# Side-chain swaps in a nanobody against acylneuraminate cytidylyltransferase

The target is acylneuraminate cytidylyltransferase from Pseudomonadota.

Target sequence: MRIDAIVLARGGSKGIPNKNLEIVNGKPLIFWTIEQLKCCERINDIWVSSDSDEILDYSARHETQTIKRPGQLANDRASSESAWLHAVDYIEQSFQIKTNLIVAPQVTSPIRSNDDFTNAINHFLNEKADSLLSVMKLNDYFIWENKNSQFQPINYNFKNRALRQNIPHTYLENGSIYIFKTTILREHNNRLGGKITFYCMDKYKQFQIDETEDIKLCEAIMEKYQ

Starting nanobody, numbered sequentially along the chain: QVQLVESGGGSVQAGGSLRLSCAASGNTSSIYTMGWFRQGPGKEREGVASIYRGSGFTYYTDSVKGRFTISQDNAKNTIYLQMNSLKPEDTAMYFCAGAREPNRHALRPEVYNYWGRGTQVTVSS

This is the structural model for those sequences.
Amino acid sequence: MRIDAIVLARGGSKGIPNKNLEIVNGKPLIFWTIEQLKCCERINDIWVSSDSDEILDYSARHETQTIKRPGQLANDRASSESAWLHAVDYIEQSFQIKTNLIVAPQVTSPIRSNDDFTNAINHFLNEKADSLLSVMKLNDYFIWENKNSQFQPINYNFKNRALRQNIPHTYLENGSIYIFKTTILREHNNRLGGKITFYCMDKYKQFQIDETEDIKLCEAIMEKYQ
Amino acid sequence: QVQLVESGGGSVQAGGSLRLSCAASGNTSSIYTMGWFRQGPGKEREGVASIYRGSGFTYYTDSVKGRFTISQDNAKNTIYLQMNSLKPEDTAMYFCAGAREPNRHALRPEVYNYWGRGTQVTVSS
Repeated sequence: MRIDAIVLARGGSKGIPNKNLEIVNGKPLIFWTIEQLKCCERINDIWVSSDSDEILDYSARHETQTIKRPGQLANDRASSESAWLHAVDYIEQSFQIKTNLIVAPQVTSPIRSNDDFTNAINHFLNEKADSLLSVMKLNDYFIWENKNSQFQPINYNFKNRALRQNIPHTYLENGSIYIFKTTILREHNNRLGGKITFYCMDKYKQFQIDETEDIKLCEAIMEKYQ
Repeated sequence: QVQLVESGGGSVQAGGSLRLSCAASGNTSSIYTMGWFRQGPGKEREGVASIYRGSGFTYYTDSVKGRFTISQDNAKNTIYLQMNSLKPEDTAMYFCAGAREPNRHALRPEVYNYWGRGTQVTVSS
């Protein structure tokens, strides 16, 4: 059974120019995801999909395979699923092979332990899952919504703040790691489908880099939690 | 359907150099990765160096880094191993291998599908 990692890293970005190559904690942002993937013995190969020759050139120097992504699949309207489908088709057609499991990390989630990918894959296999997302537990949070200018709770009754065990178990999808069978991606046009399981991650790993201010926060955490 | 033929083996004094060649023939378009392996007396076959034919990316085992260089001539379907600063512990039968699939574990013998018969390298002290 092949396990392939596919890293999506387009050249354009909204908040931070050239975000995937922006220096974070002394290295380009994409470096952290690539190095964390390399720590996972079970990953057969690591593929970087980009429209940017600069990102592809960097990636090729760091023990990854590269996939040139068409510009129409790298704009603000293109889904991640369309980019993953393109990557899987490229791999299968170019090498006459069949992919099985896809490990799909977000480059903008650089905070991971070196064993997170290994543990996520093992959990996926042990649960006999078809897809996986990484999450953070939200059990200690009171969650509210604004629905048509009416503020109301989602996960508790504020008029009866009894025992904490009455709060439902809830989770935040943190975007850091997705694992899915190629068949799920093709049949559902979606990273999630079939039997879905969660990979729970520590609270400090939830932070993403979307804006320049996020860089300093993530660097402080990375320095503390190496 | 794929044949790999090694050449360039022989005997050399410690500190010397040898250049191995491996010519591929047959359905060579099915080969994504080529590599050099070695097996010393009473030892298991171990990866020495490998190269991705498309990208040219190379892998080396730690004991040969800085001393050995793998290269390719895709027009001739041939890879080379330049071995410099040879040591007695480099004495082994050296094998050429080819893999049909991309795999970043390119120094592991189990990811390879095609094997040559080997060429002996002997380094005397």

All structures and effects on binding described here are computer predictions, not measurements.

## Tyrosine 32 to asparagine

Swapping tyrosine 32 to asparagine in the binder's CDR1 loop is expected to enhance affinity. Tyr32 rests against target Phe95, and Asn32 keeps that contact while adding a hydrogen bond to the Phe95 backbone. The short amide probably suits this spot because it can reach the main chain. Binder Tyr52 also gains contact with target Asp45. This variant becomes the parent sequence, on which further swaps are made.

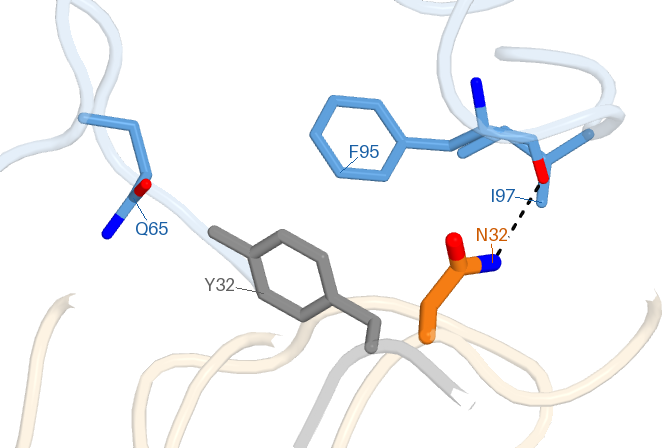
Tyrosine 32 to asparagine, with the old side chain in gray, the new one in orange and target Gln65, Phe95 and Ile97 in blue. The close-ups each come from a single predicted structure, whose polar contacts are dashed; the description keeps to bonds found in a majority of the models.

## Asparagine 32 to isoleucine and phenylalanine 57 to tyrosine

With asparagine 32 to isoleucine and, in CDR2, phenylalanine 57 to tyrosine, computed binding goes down. Ile32 still touches target Phe95, but its nonpolar side chain cannot hydrogen-bond. Tyr57 keeps the contact with target Glu63 and also reaches Arg61. Elsewhere, binder His105 gains a hydrogen bond to the target's Ile43 backbone, while binder Tyr52 and Ser55 lose theirs to target Asp45 and Gln65. The losses may outweigh the gains, and neither swap is kept.

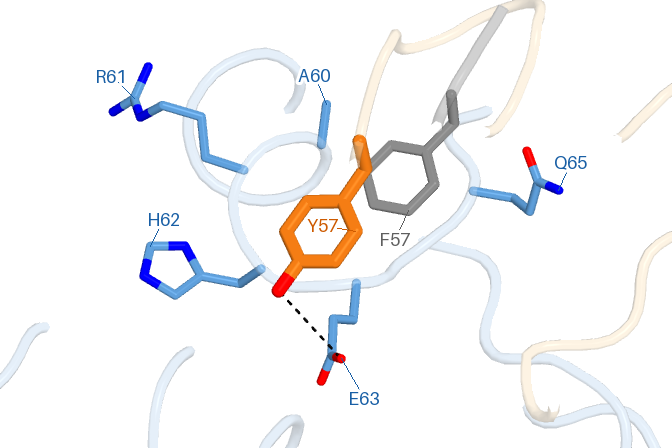
Phenylalanine 57 to tyrosine, near target Arg61 and Glu63.

## Arginine 100 to phenylalanine and arginine 104 to glutamate

Two CDR3 swaps, arginine 100 to phenylalanine and arginine 104 to glutamate, give a variant that ranks far worse and is discarded. It has no reliably predicted pose. In the parent sequence, Arg100 makes no stable target contact, whereas Arg104 hydrogen-bonds to the backbone of target Lys38, Cys40 and Ile43. Glutamate cannot donate such bonds, which is a likely cause, although the two swaps are not separated.

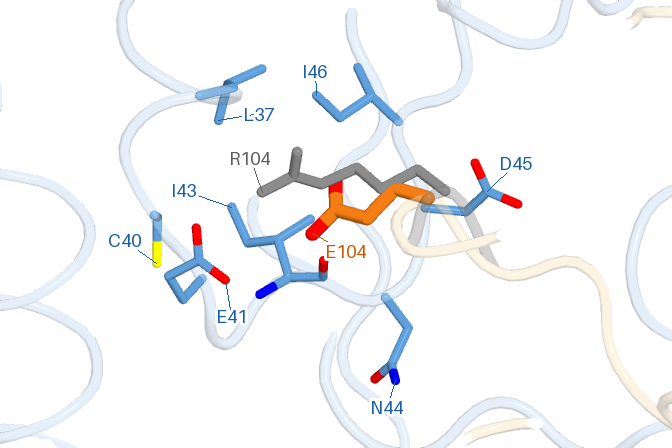
Arginine 104 to glutamate, overlaid on the parent's pose beside target Cys40, Ile43 and Asp45.

## Phenylalanine 57 to leucine

Changing phenylalanine 57 to leucine leaves computed binding about the same. Leu57 lies against target Glu63 as the ring did, so this contact does not seem to need an aromatic group. Binder Tyr59 also meets Glu63, and binder His105 bonds to the target's Ile43 backbone, with no net benefit. The parent sequence keeps Phe57.

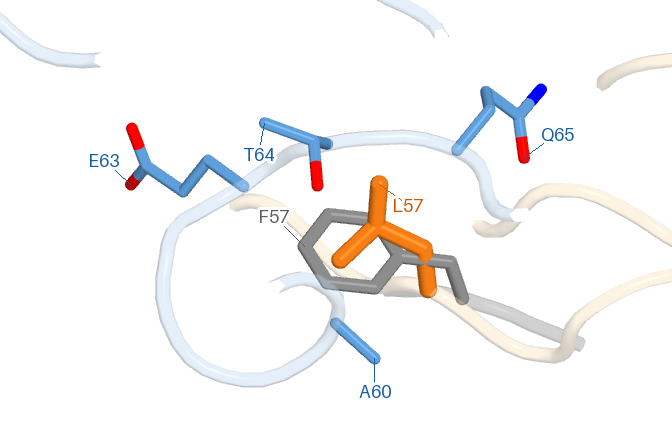
Phenylalanine 57 to leucine, with target Ala60, Glu63, Thr64 and Gln65.

## Asparagine 103 to arginine

The CDR3 swap of asparagine 103 to arginine is expected to reduce affinity sharply. Asn103 sits against target Asn44 and forms a backbone hydrogen bond to Asp45, but the variant cannot be placed with confidence. A long, charged side chain may not fit where the loop runs so close to the target. Asn103 stays.

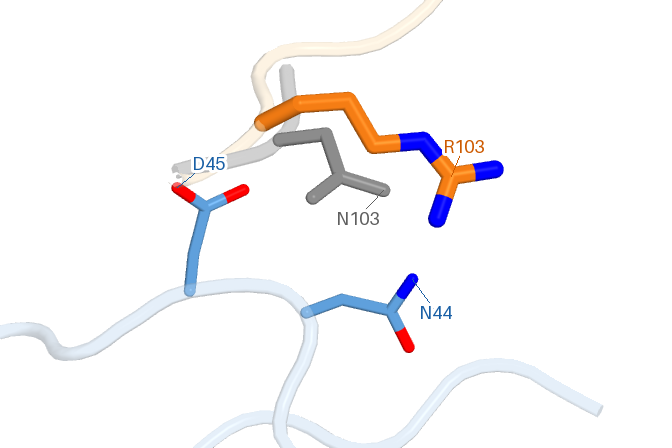
Asparagine 103 to arginine, beside target Asn44 and Asp45.

## Histidine 105 to tyrosine

On swapping histidine 105 to tyrosine in CDR3, the modelled interface deteriorates. Both rings touch target Glu41, but only histidine hydrogen-bonds to its backbone. Binder Phe57 also loses contact with target Glu63, as does binder Asn103 with target Asn44, which suggests a disturbance beyond the one bond. The swap is dropped.

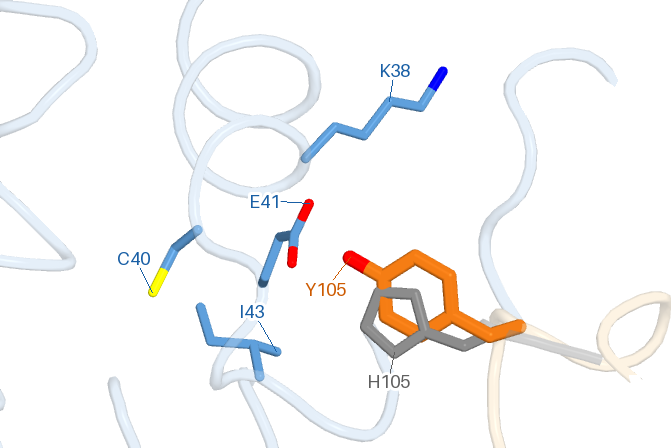
Histidine 105 to tyrosine, with target Lys38, Cys40, Glu41 and Ile43.

## Tyrosine 52 to arginine and histidine 105 to phenylalanine

Combining tyrosine 52 to arginine in CDR2 with histidine 105 to phenylalanine makes computed binding go up. Arg52 replaces a hydrogen bond to target Asp45 with a salt bridge and stays against Gln65. Phe105 touches target Glu41 without histidine's hydrogen bond, and the bonds from binder Asn32 and Ser55 to target Phe95 and Gln65 also disappear. The new charge pair plausibly outweighs these losses, though neither swap is tested alone. Both enter the parent sequence.

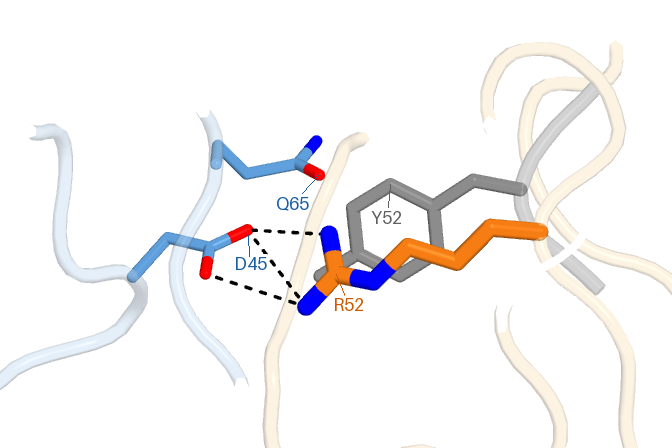
Tyrosine 52 to arginine, beside target Asp45 and Gln65.

## Asparagine 32 to serine and arginine 100 to glycine

The variant carrying asparagine 32 to serine and arginine 100 to glycine ranks worse and is set aside. The contacts do not explain this: Ser32 touches target Phe95 as Asn32 does, and position 100 has no lasting target contact either way. Glycine might make CDR3 more flexible, but either swap could be responsible.

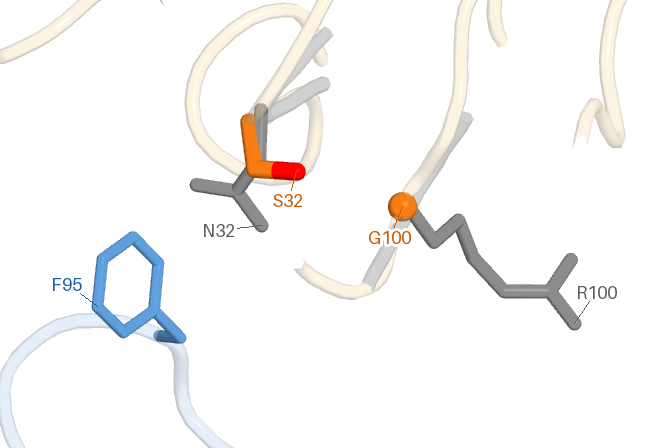
Asparagine 32 to serine and arginine 100 to glycine, with target Phe95.

## Arginine 52 to lysine and arginine 100 to asparagine

When arginine 52 to lysine is paired with arginine 100 to asparagine, computed binding goes down steeply. Lys52 preserves the salt bridge to target Asp45 and the contact with Gln65, and Asn100, like Arg100, has no regular partner on the target. The contacts therefore offer no explanation. Arg100 may support the loop's shape, or lysine may pair less well with the carboxylate. Both arginines are retained.

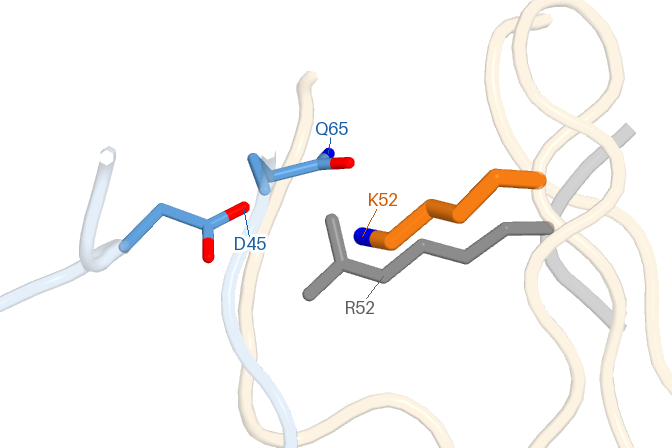
Arginine 52 to lysine, next to target Asp45 and Gln65.

## Arginine 52 to phenylalanine and phenylalanine 105 to glutamate

Together, arginine 52 to phenylalanine and phenylalanine 105 to glutamate are expected to reduce affinity greatly. No dependable pose emerges, so the reasons must be inferred from the parent's structure. Phe52 cannot form the salt bridge to target Asp45, and Glu105 would bring a like charge next to target Glu41. Neither swap is carried forward.

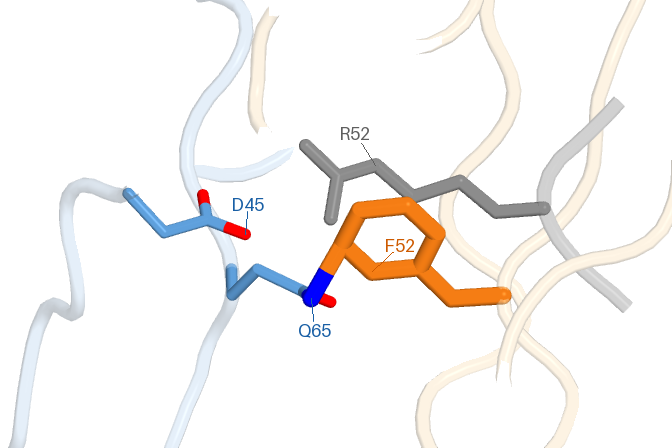
Arginine 52 to phenylalanine, with target Asp45 and Gln65.

## Arginine 104 to isoleucine

With arginine 104 to isoleucine as the only swap, the variant ranks far worse. Its position on the target becomes uncertain. Arg104 lies along target Lys38, Asn44, Asp45 and Ile46 while donating hydrogen bonds to the nearby backbone, and isoleucine has neither the reach nor the side-chain donors to do the same. This variant isolates the importance of Arg104, which is kept.

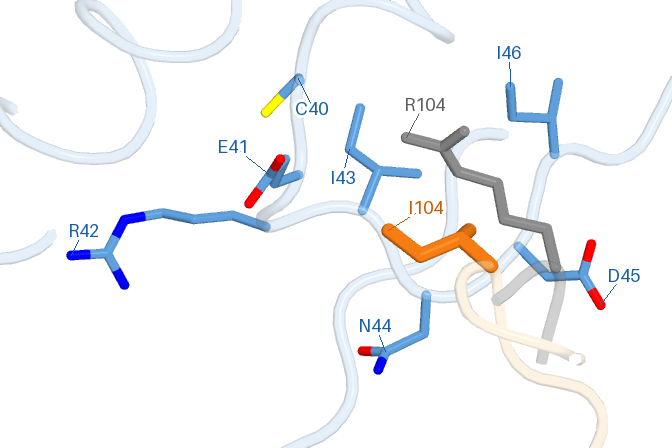
Arginine 104 to isoleucine, overlaid on the parent's pose near target Cys40, Ile43, Asn44 and Ile46.

## Arginine 108 to glutamine

Swapping arginine 108 to glutamine in CDR3 has little effect on predicted affinity. The salt bridge to target Glu41 is lost, and Gln108 finds no stable contact in its place. That charge pair apparently contributes little, as is common for salt bridges exposed to water. The parent sequence is unchanged.

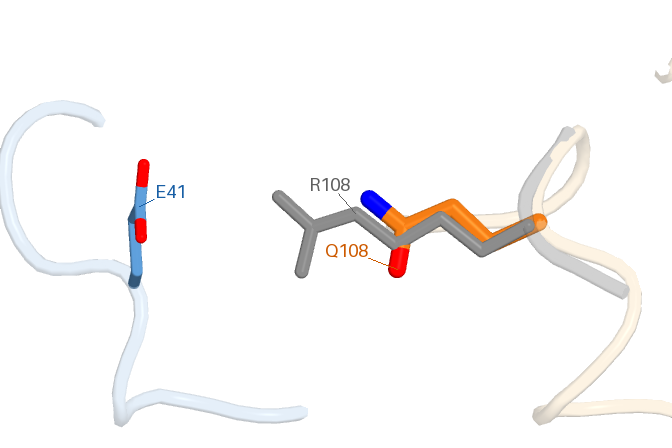
Arginine 108 to glutamine, beside target Glu41.

## Glycine 54 to glutamine and phenylalanine 57 to arginine

With glycine 54 to glutamine and phenylalanine 57 to arginine, both in CDR2, the modelled interface improves. Gly54 has no consistent contact, whereas Gln54 hydrogen-bonds to the backbone of target Ser94 and leans on Phe95. Arg57 trades contact with target Glu63 for hydrogen bonds to the backbone of Ala60 and Thr64. Binder Asn32 also regains its bond to target Phe95, and binder Pro102 settles against target Arg2.

Long polar side chains seem well suited to reaching this exposed main chain, although the gain cannot be assigned to either swap alone. Both join the parent sequence.

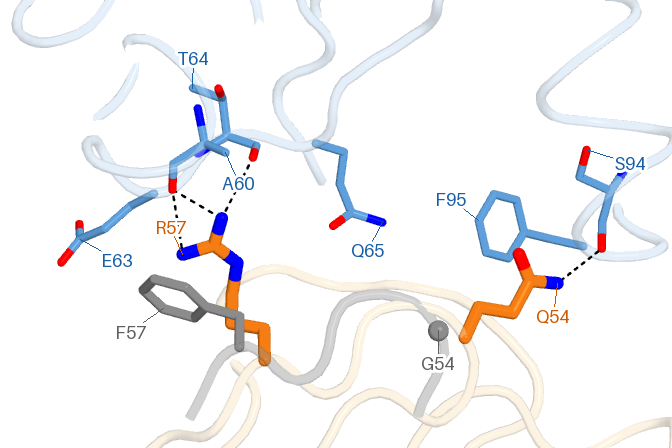
Glycine 54 to glutamine and phenylalanine 57 to arginine, with target Ala60, Thr64, Ser94 and Phe95.

## Asparagine 32 to arginine and phenylalanine 105 to asparagine

A variant with asparagine 32 to arginine and phenylalanine 105 to asparagine ranks far worse, and no trustworthy complex is predicted. Arginine may be too long for the place Asn32 occupies against target Phe95, while Asn105 gives up the ring that rests on target Glu41. Either could contribute, and both swaps are rejected.

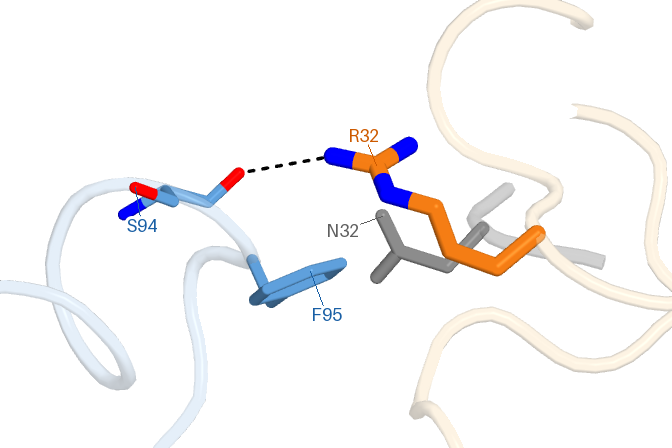
Asparagine 32 to arginine, near target Ser94 and Phe95.

## The final design

The best design overall ranks far better than the start and has a confidently predicted interface. It carries tyrosine 32 to asparagine, tyrosine 52 to arginine, glycine 54 to glutamine, phenylalanine 57 to arginine and histidine 105 to phenylalanine.

Final sequence: QVQLVESGGGSVQAGGSLRLSCAASGNTSSINTMGWFRQGPGKEREGVASIRRQSGRTYYTDSVKGRFTISQDNAKNTIYLQMNSLKPEDTAMYFCAGAREPNRFALRPEVYNYWGRGTQVTVSS

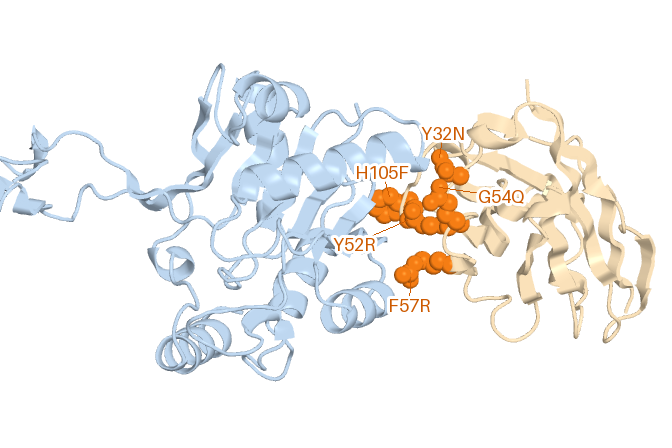
The final complex, with the target in pale blue, the binder in pale orange and the side chains that differ from the start as orange spheres.

## What the target wants from a binder

The predictions favor an intact CDR3 core. Arg104 supplies a long hydrogen-bond donor for the backbone of target Lys38, Cys40 and Ile43, and compact Asn103 fits against target Asn44. Binder Glu101 pairs with target Arg2, and binder Pro102 sits on target Trp47, Phe95 and Ile97, though neither position is varied.

Around this core, the predictions favor polar side chains that reach the target's backbone: a small amide at binder position 32 and, as a pair, glutamine at 54 and arginine at 57. They also favor arginine at 52, opposite target Asp45, in combination with phenylalanine at 105. Position 108 tolerates losing its charge.

The single swaps to avoid are a short hydrophobic residue at 104, arginine at 103 and tyrosine at 105. Paired swaps argue, less certainly, against acidic residues at 104 or 105 and against replacing Asn32 or Arg52. Arg100 is also best left in place: it makes no stable target contact, yet every variant that changes it ranks worse.